The target is a DUF3848 domain-containing protein from Eubacteriales, possibly just one domain of it: MTKQQMKVVAQAEHEMFCLRDLLEGSVPAKVMNRAYEYVIKQDLLSVLRETPLTHQQLSVLTPQRRPLDFLYRLWLKTEYSHIDALRSAVRRETRRIYLKRQTEAFRKEHPMG

The starting antibody Fv, with heavy (HC) and light (LC) chains each numbered sequentially: VH: QVQLQESGAELVRPGASVKLSCKASGYIFTSDYVNWVKQRPGQGLEWIGNINPRSGKTNYNQKFKDKATLTVDKSSNTAYIQLSSPTSEDSAVYYCTRGYLLFDYWGQGTTLTVSA VL: DIQLTQSPALMSASPGEKVTMTCSASSSDGDMYWYQQKPRSSPKPWIYLDDNLISGVPARFSGSGSGTSYSLTISSMEAEDAATYYCQQLSDSSSTFGGGTKLELK

The predicted pose of the binder on its target:
Amino acid sequence: MTKQQMKVVAQAEHEMFCLRDLLEGSVPAKVMNRAYEYVIKQDLLSVLRETPLTHQQLSVLTPQRRPLDFLYRLWLKTEYSHIDALRSAVRRETRRIYLKRQTEAFRKEHPMG
Amino acid sequence: QVQLQESGAELVRPGASVKLSCKASGYIFTSDYVNWVKQRPGQGLEWIGNINPRSGKTNYNQKFKDKATLTVDKSSNTAYIQLSSPTSEDSAVYYCTRGYLLFDYWGQGTTLTVSA
Amino acid sequence: DIQLTQSPALMSASPGEKVTMTCSASSSDGDMYWYQQKPRSSPKPWIYLDDNLISGVPARFSGSGSGTSYSLTISSMEAEDAATYYCQQLSDSSSTFGGGTKLELK
Repeated sequence: MTKQQMKVVAQAEHEMFCLRDLLEGSVPAKVMNRAYEYVIKQDLLSVLRETPLTHQQLSVLTPQRRPLDFLYRLWLKTEYSHIDALRSAVRRETRRIYLKRQTEAFRKEHPMG
Repeated sequence: QVQLQESGAELVRPGASVKLSCKASGYIFTSDYVNWVKQRPGQGLEWIGNINPRSGKTNYNQKFKDKATLTVDKSSNTAYIQLSSPTSEDSAVYYCTRGYLLFDYWGQGTTLTVSA
Repeated sequence: DIQLTQSPALMSASPGEKVTMTCSASSSDGDMYWYQQKPRSSPKPWIYLDDNLISGVPARFSGSGSGTSYSLTISSMEAEDAATYYCQQLSDSSSTFGGGTKLELK
């Protein structure tokens, strides 16, 4: 990791520390309302730690006192949704479980031996 | 509450490999790095290395590259440090701590004694 | 290899006194972090990237330095500031801690 990227990561880590501290001192309802923000910012921090960025890309981030919030707000403008992935998993796993149960029921009715 | 619970004190003979553990609770284990730090009495702290529990990727202090092996078990939220061929110089308190650059939570430390 | 030497190892200050402790690096111009540790407590992050205060740290604390010489300063000592302070330098290939400076209330 370059020295410039380490500085962005250090700033982001402090930002995450502040968010964690704020939420730990908050009532449960407030924590629940910001749960998505917390998870996405944690993932954005992992991205910054693990993904080499160019000097040009880092020049956008180095001025930011809150780089995770900056990236989070850009993320909210995307149209990405993981609902399709969840839909697929629900359909696949419930069908798999149902078929497994039908096979087991058939084996009990037709024991080998 | 975030906790890093380290294993109990260990007494080992020189050359007998030893494995220390650090069990994490109160946060998503795969969301942050675990580091190991060595402290001998009257001396400063030495960073040994870290591990990303999500990927298993490690970074080591060059001094400890041939001495320490860091692993994780995601199913038990536990990080490990294994010390190869221990000598009396490996006698120390070993801390685990959470973070990558900023270390925000620390375990209580495990005392390792390597007896002659 | 980076080696950090903290000075002094032990110091005392009366309430209201200015306190300065130092951290000397053997080489390199890595970024400097500072941690505060009180008895029976885990270290707490205190200063990051040489001179930035961690959120919640009192404004009487400051960090300074570059290259091989770094300092933590308390502009006016308070009783709660009695603790051990550790410096840490981060670089591409290593992380190094100092031996600590124990600050006692006189």

Every structure and binding outcome here comes from computer prediction, with nothing measured.

## Variant 1

What does HC D32Y + HC R54G + HC L102Y do to the starting design?

Predicted affinity falls sharply, and no reliable pose emerges. HC D32 forms salt bridges with target R20 and R49, and HC R54 with target E50. Neutral replacements cannot keep these, which may contribute, although the bulkier HC 102 could also matter.

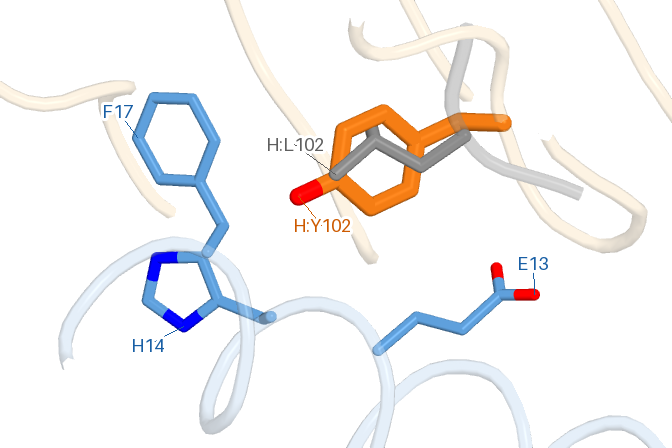
HC L102Y is overlaid on the earlier pose near target E13, H14 and F17, with the old side chain gray, the new orange and target residues blue. The close-ups each come from a single predicted structure, whose polar contacts are dashed; some don't hold up in repeat predictions, and the text doesn't count them.

## Variant 2

How does HC L102W + LC G30W + LC S91Y fare?

It is predicted to destabilize the complex. HC W102 lies against target F17 and LC W30 against target K3 and M6, but HC 101 and 102 both lose backbone hydrogen bonds to target E13. The added rings may displace CDR-H3.

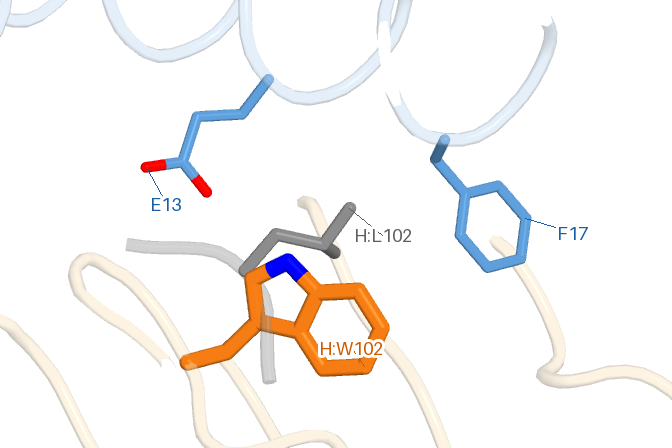
HC L102W is shown with target E13 and F17.

## Variant 3

What follows from HC R98N + LC D31H?

A large predicted loss follows, with no dependable pose. HC R98 sits against the like-charged target R20, while LC D31 only grazes target K3 and K7. These contacts leave the result unexplained.

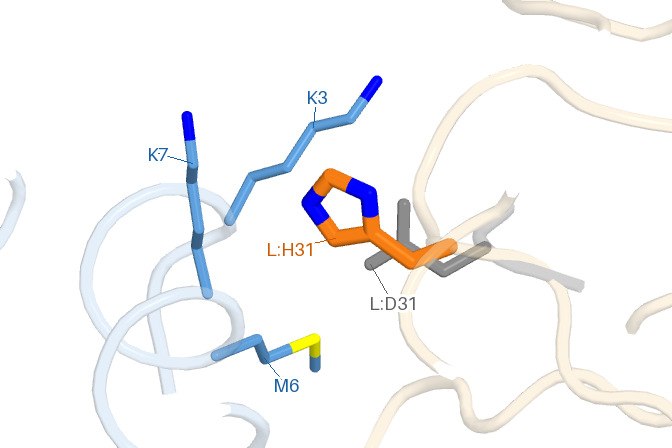
LC D31H appears beside target K3, M6 and K7.

## Variant 4

How does the complex respond to HC S31Q + HC D104N + LC Y33F + LC Y48R?

The set is predicted to be strongly deleterious, leaving the pose uncertain. Framework residue LC Y48 packs against and hydrogen-bonds to target Q11 and H14, a fit that flexible, charged arginine may not reproduce. The salt bridge from HC D104 to target R20 is also forfeited, so the cause is unresolved.

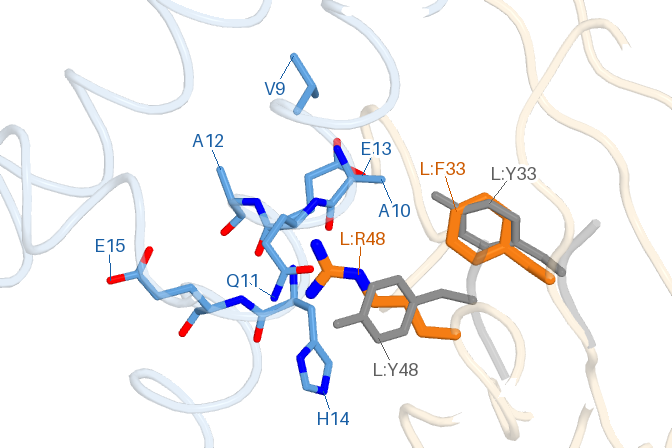
LC Y48R + LC Y33F is overlaid on the earlier pose along target V9 to E15.

## Variant 5

What is the effect of HC Y33E + LC D29Y + LC Y48Q?

It is expected to hurt badly, and no convincing pose forms. Two rings disappear, HC Y33 from target R49 and LC Y48 from target Q11 and H14. Their polar replacements probably cover these surfaces less well.

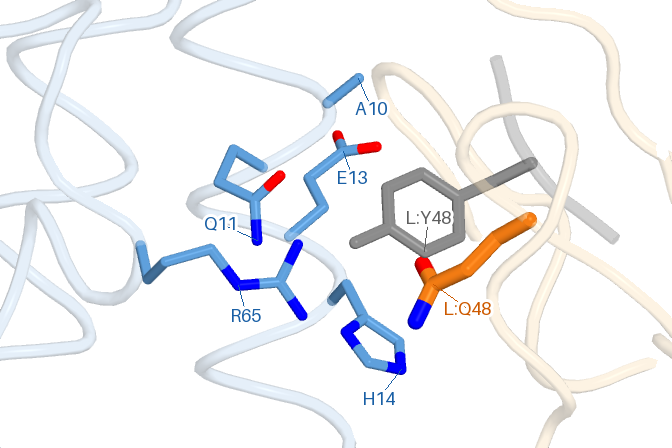
LC Y48Q is overlaid on the earlier pose near target Q11, H14 and R65.

## Variant 6

What comes of HC Y100W + HC D104N?

Predicted affinity rises, and this becomes the running best. In CDR-H3, the larger HC W100 keeps target M1 and R49 and also reaches V9. HC N104 stays against target F17 but gives up the salt bridge to R20, which now hydrogen-bonds to the HC G26 backbone. That bridge seems dispensable, though neither change can be credited alone.

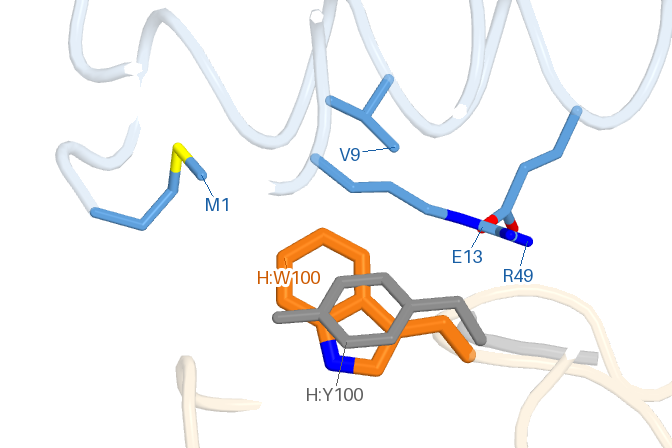
HC Y100W is shown with target M1, V9, E13 and R49.

## Variant 7

How does HC Y105V + LC S28T + LC D29F + LC I54V compare with the running best?

The predicted loss is large, with no trustworthy pose. HC Y105 rests on target F17 and LC I54 on target H14, and valine may be too short for either job. The two CDR-L1 positions had little contact to lose.

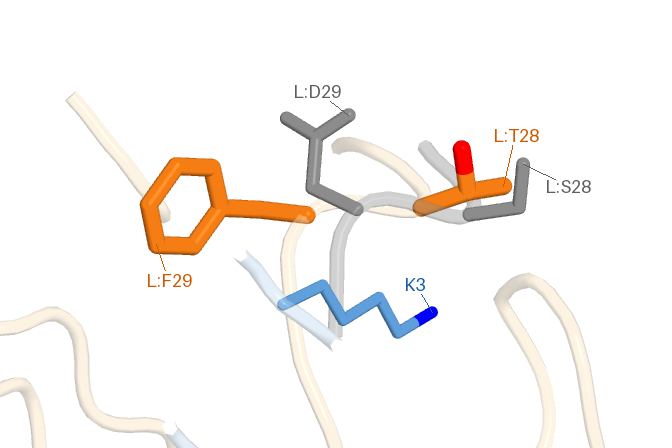
LC D29F + LC S28T appears near target K3.

## Variant 8

What happens with HC N104L + LC S55G?

The pair is predicted to be deleterious. HC L104 still meets target F17, and LC G55 keeps the backbone hydrogen bond to target H14. The contacts offer no explanation.

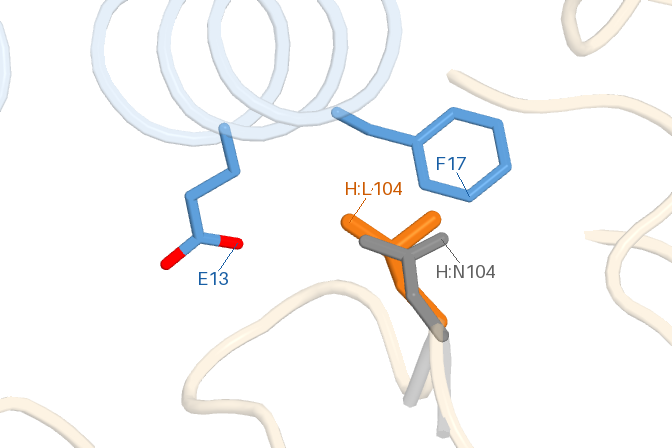
HC N104L is shown with target E13 and F17.

## Variant 9

Where does HC G26Y + HC R54N + LC Y48L + LC L49W lead?

It is predicted to be neutral, so the running best stays. HC 54 loses its salt bridge to target E50, and LC L48 retains only packing against target H14. LC W49 still covers target K7 and A10, while a new hydrogen bond from LC N52 to target Q11 may help compensate.

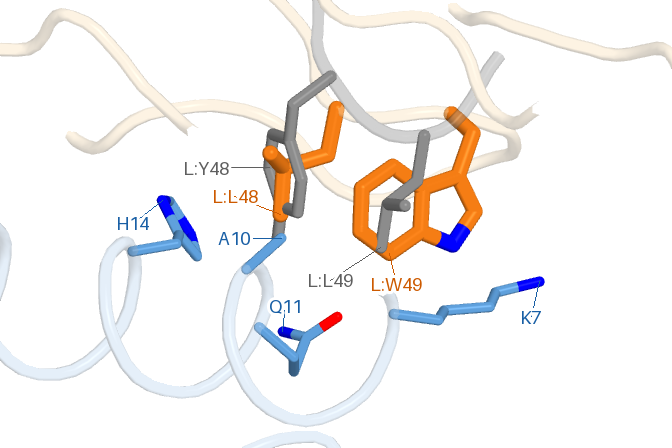
LC L49W + LC Y48L appears with target K7, A10, Q11 and H14.

## Variant 10

What does HC P53A + LC D31F + LC D92E bring?

Predicted affinity falls. LC F31 trades a salt bridge with target K7 for packing across K3, M6 and K7, and LC Y33 leaves target A10. The other two positions make little or no contact, though replacing proline could loosen CDR-H2.

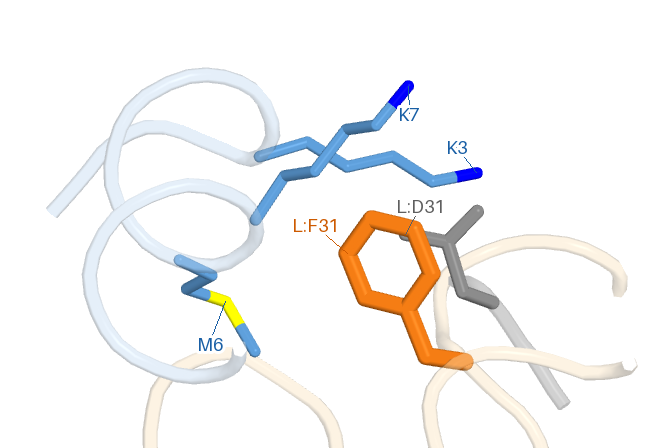
LC D31F is shown with target K3, M6 and K7.

## Variant 11

How does HC L102P + LC Y48V perform?

It is predicted to destabilize the complex severely, and no reliable pose remains. Proline has no backbone NH, so it probably breaks the hydrogen bond from HC 102 to target E13. Valine also cannot supply the LC Y48 hydrogen bonds to target Q11 and H14.

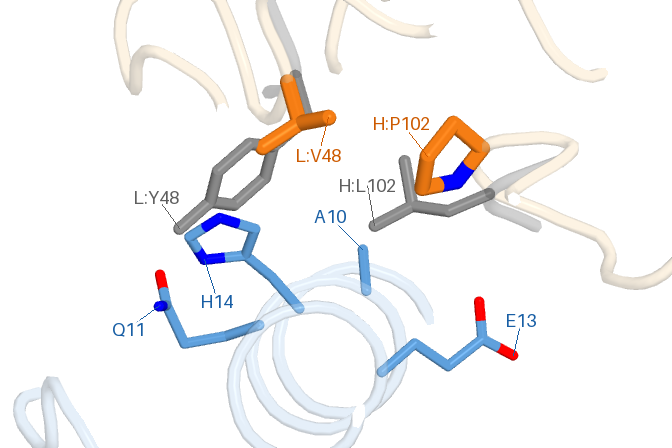
LC Y48V + HC L102P is overlaid on the earlier pose near target A10, Q11, E13 and H14.

## Variant 12

What results from HC W100L + LC G30N + LC D31F + LC L90Q?

A predicted gain makes this the running best. HC L100 lets go of target M1 and V9, keeps R49 and adds a backbone hydrogen bond to E13, which may matter more than bulk. LC F31 lies against target K3 and K7, whose long hydrocarbon stems suit a ring. It also featured in variant 10, so its value is uncertain.

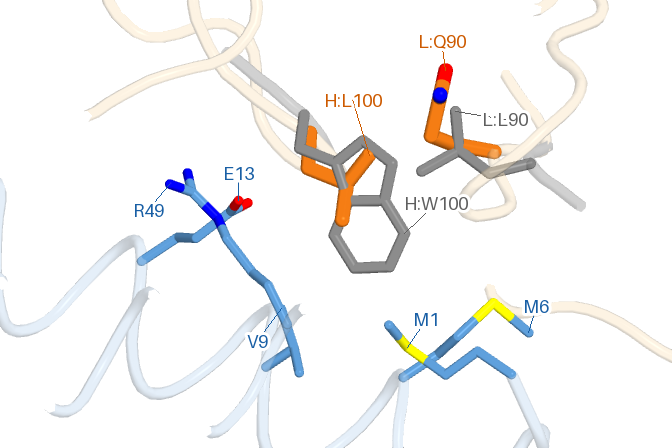
HC W100L + LC L90Q appears with target M1, M6, V9, E13 and R49.

## Variant 13

What does HC I28T + LC D92E + LC S95G do?

It is predicted to stabilize the complex and is carried forward. In CDR-L3, the longer LC E92 keeps its packing on target M1 and adds a hydrogen bond to that residue's backbone. LC N30 also settles against target M6. Reach may help, but the same glutamate made no such bond in variant 10.

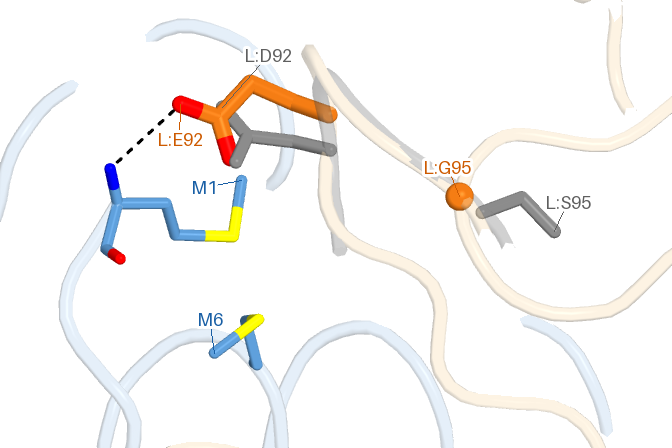
LC D92E + LC S95G is shown with target M1 and M6.

## Variant 14

How does HC D32Q + HC Y33Q + LC F31Q + LC Y48T turn out?

Predicted affinity drops steeply. At target R49, the HC 32 salt bridge becomes a hydrogen bond and HC 33 hardly makes contact. LC Q31 shifts from target K3 and K7 to A10, and LC T48 only brushes target H14. Removing three rings probably costs too much packing.

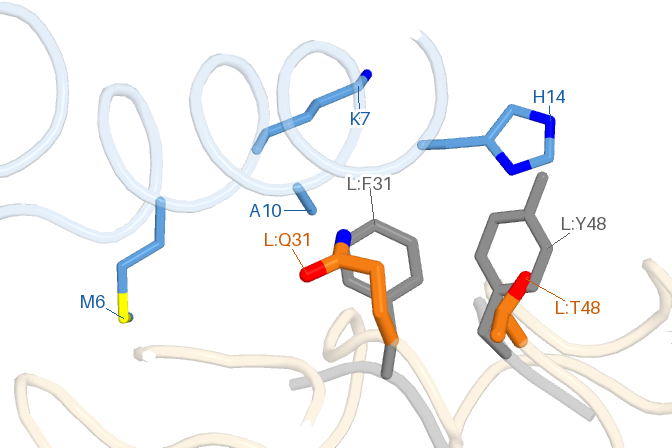
LC Y48T + LC F31Q appears near target M6, K7, A10 and H14, with the old binder overlaid on the new pose.

## Variant 15

What is the outcome of HC R54L + LC D29S + LC Y48V?

It is expected to hurt. The HC 54 salt bridge to target E50 goes, and LC V48 touches target H14 without hydrogen bonds. Variant 9 tolerated similar losses, perhaps through compensating contacts elsewhere.

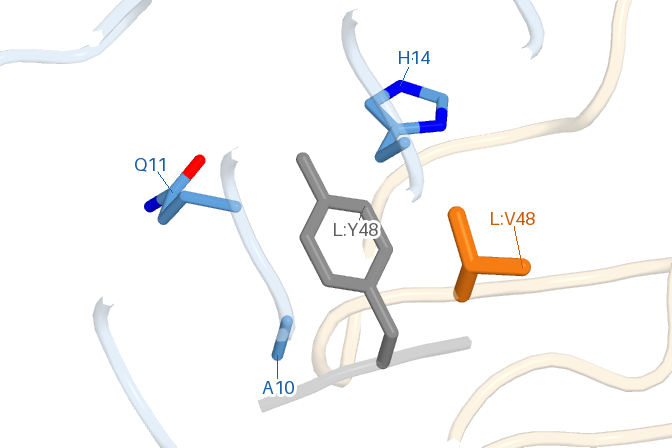
LC Y48V is shown with target A10, Q11 and H14.

## Variant 16

What happens with HC L101W + LC F31T?

The pair is predicted to be strongly deleterious. HC W101 keeps its backbone bond to target E13 but shifts from M6, V9 and A10 to M1, M6 and V9, suggesting it is too big for leucine's niche. LC T31 leaves target K3 and K7 for M6, which could matter as much.

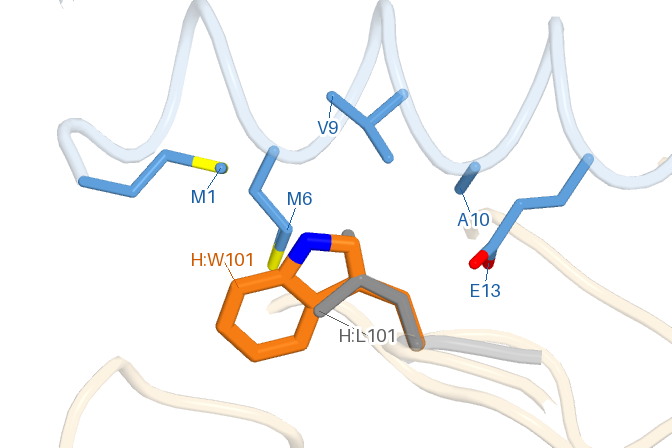
HC L101W appears with target M1, M6, V9, A10 and E13.

## What the predictions favor

The overall best is variant 13, which inherits from variants 6 and 12 and shows a large predicted gain over the start: VH: QVQLQESGAELVRPGASVKLSCKASGYTFTSDYVNWVKQRPGQGLEWIGNINPRSGKTNYNQKFKDKATLTVDKSSNTAYIQLSSPTSEDSAVYYCTRGLLLFNYWGQGTTLTVSA VL: DIQLTQSPALMSASPGEKVTMTCSASSSDNFMYWYQQKPRSSPKPWIYLDDNLISGVPARFSGSGSGTSYSLTISSMEAEDAATYYCQQQSESSGTFGGGTKLELK

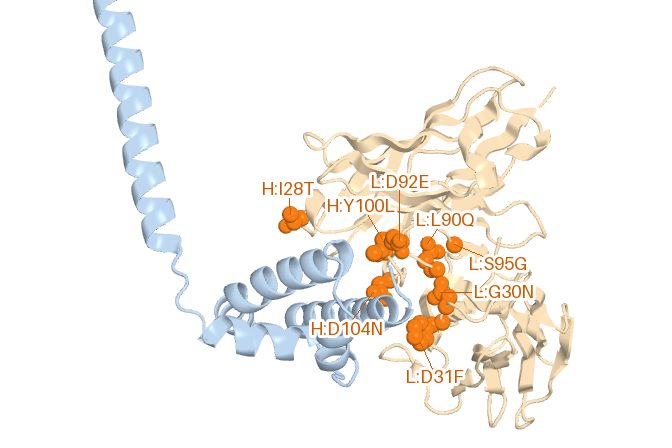
The whole final complex has the target in pale blue, the binder in pale orange and side chains that differ from the start as orange spheres.

The predictions favor a CDR-H3 whose backbone at HC 100 to 102 hydrogen-bonds to target E13. Leucine suits all three positions, meeting target R49, the M6/V9/A10 patch and H14 in turn. HC N104 and Y105 cover target F17.

Rings are favored at LC 48, where tyrosine packs and hydrogen-bonds at target Q11 and H14, at HC 33 against target R49, and possibly at LC 31 against target K3 and K7. The best design also pairs HC D32 with target R49, HC R54 with target E50, and LC E92 with the target M1 backbone.

Since changes always came in groups, the cautions are tentative: avoid tryptophan at HC 101, aromatics or proline at HC 102, and small or polar replacements for LC Y48.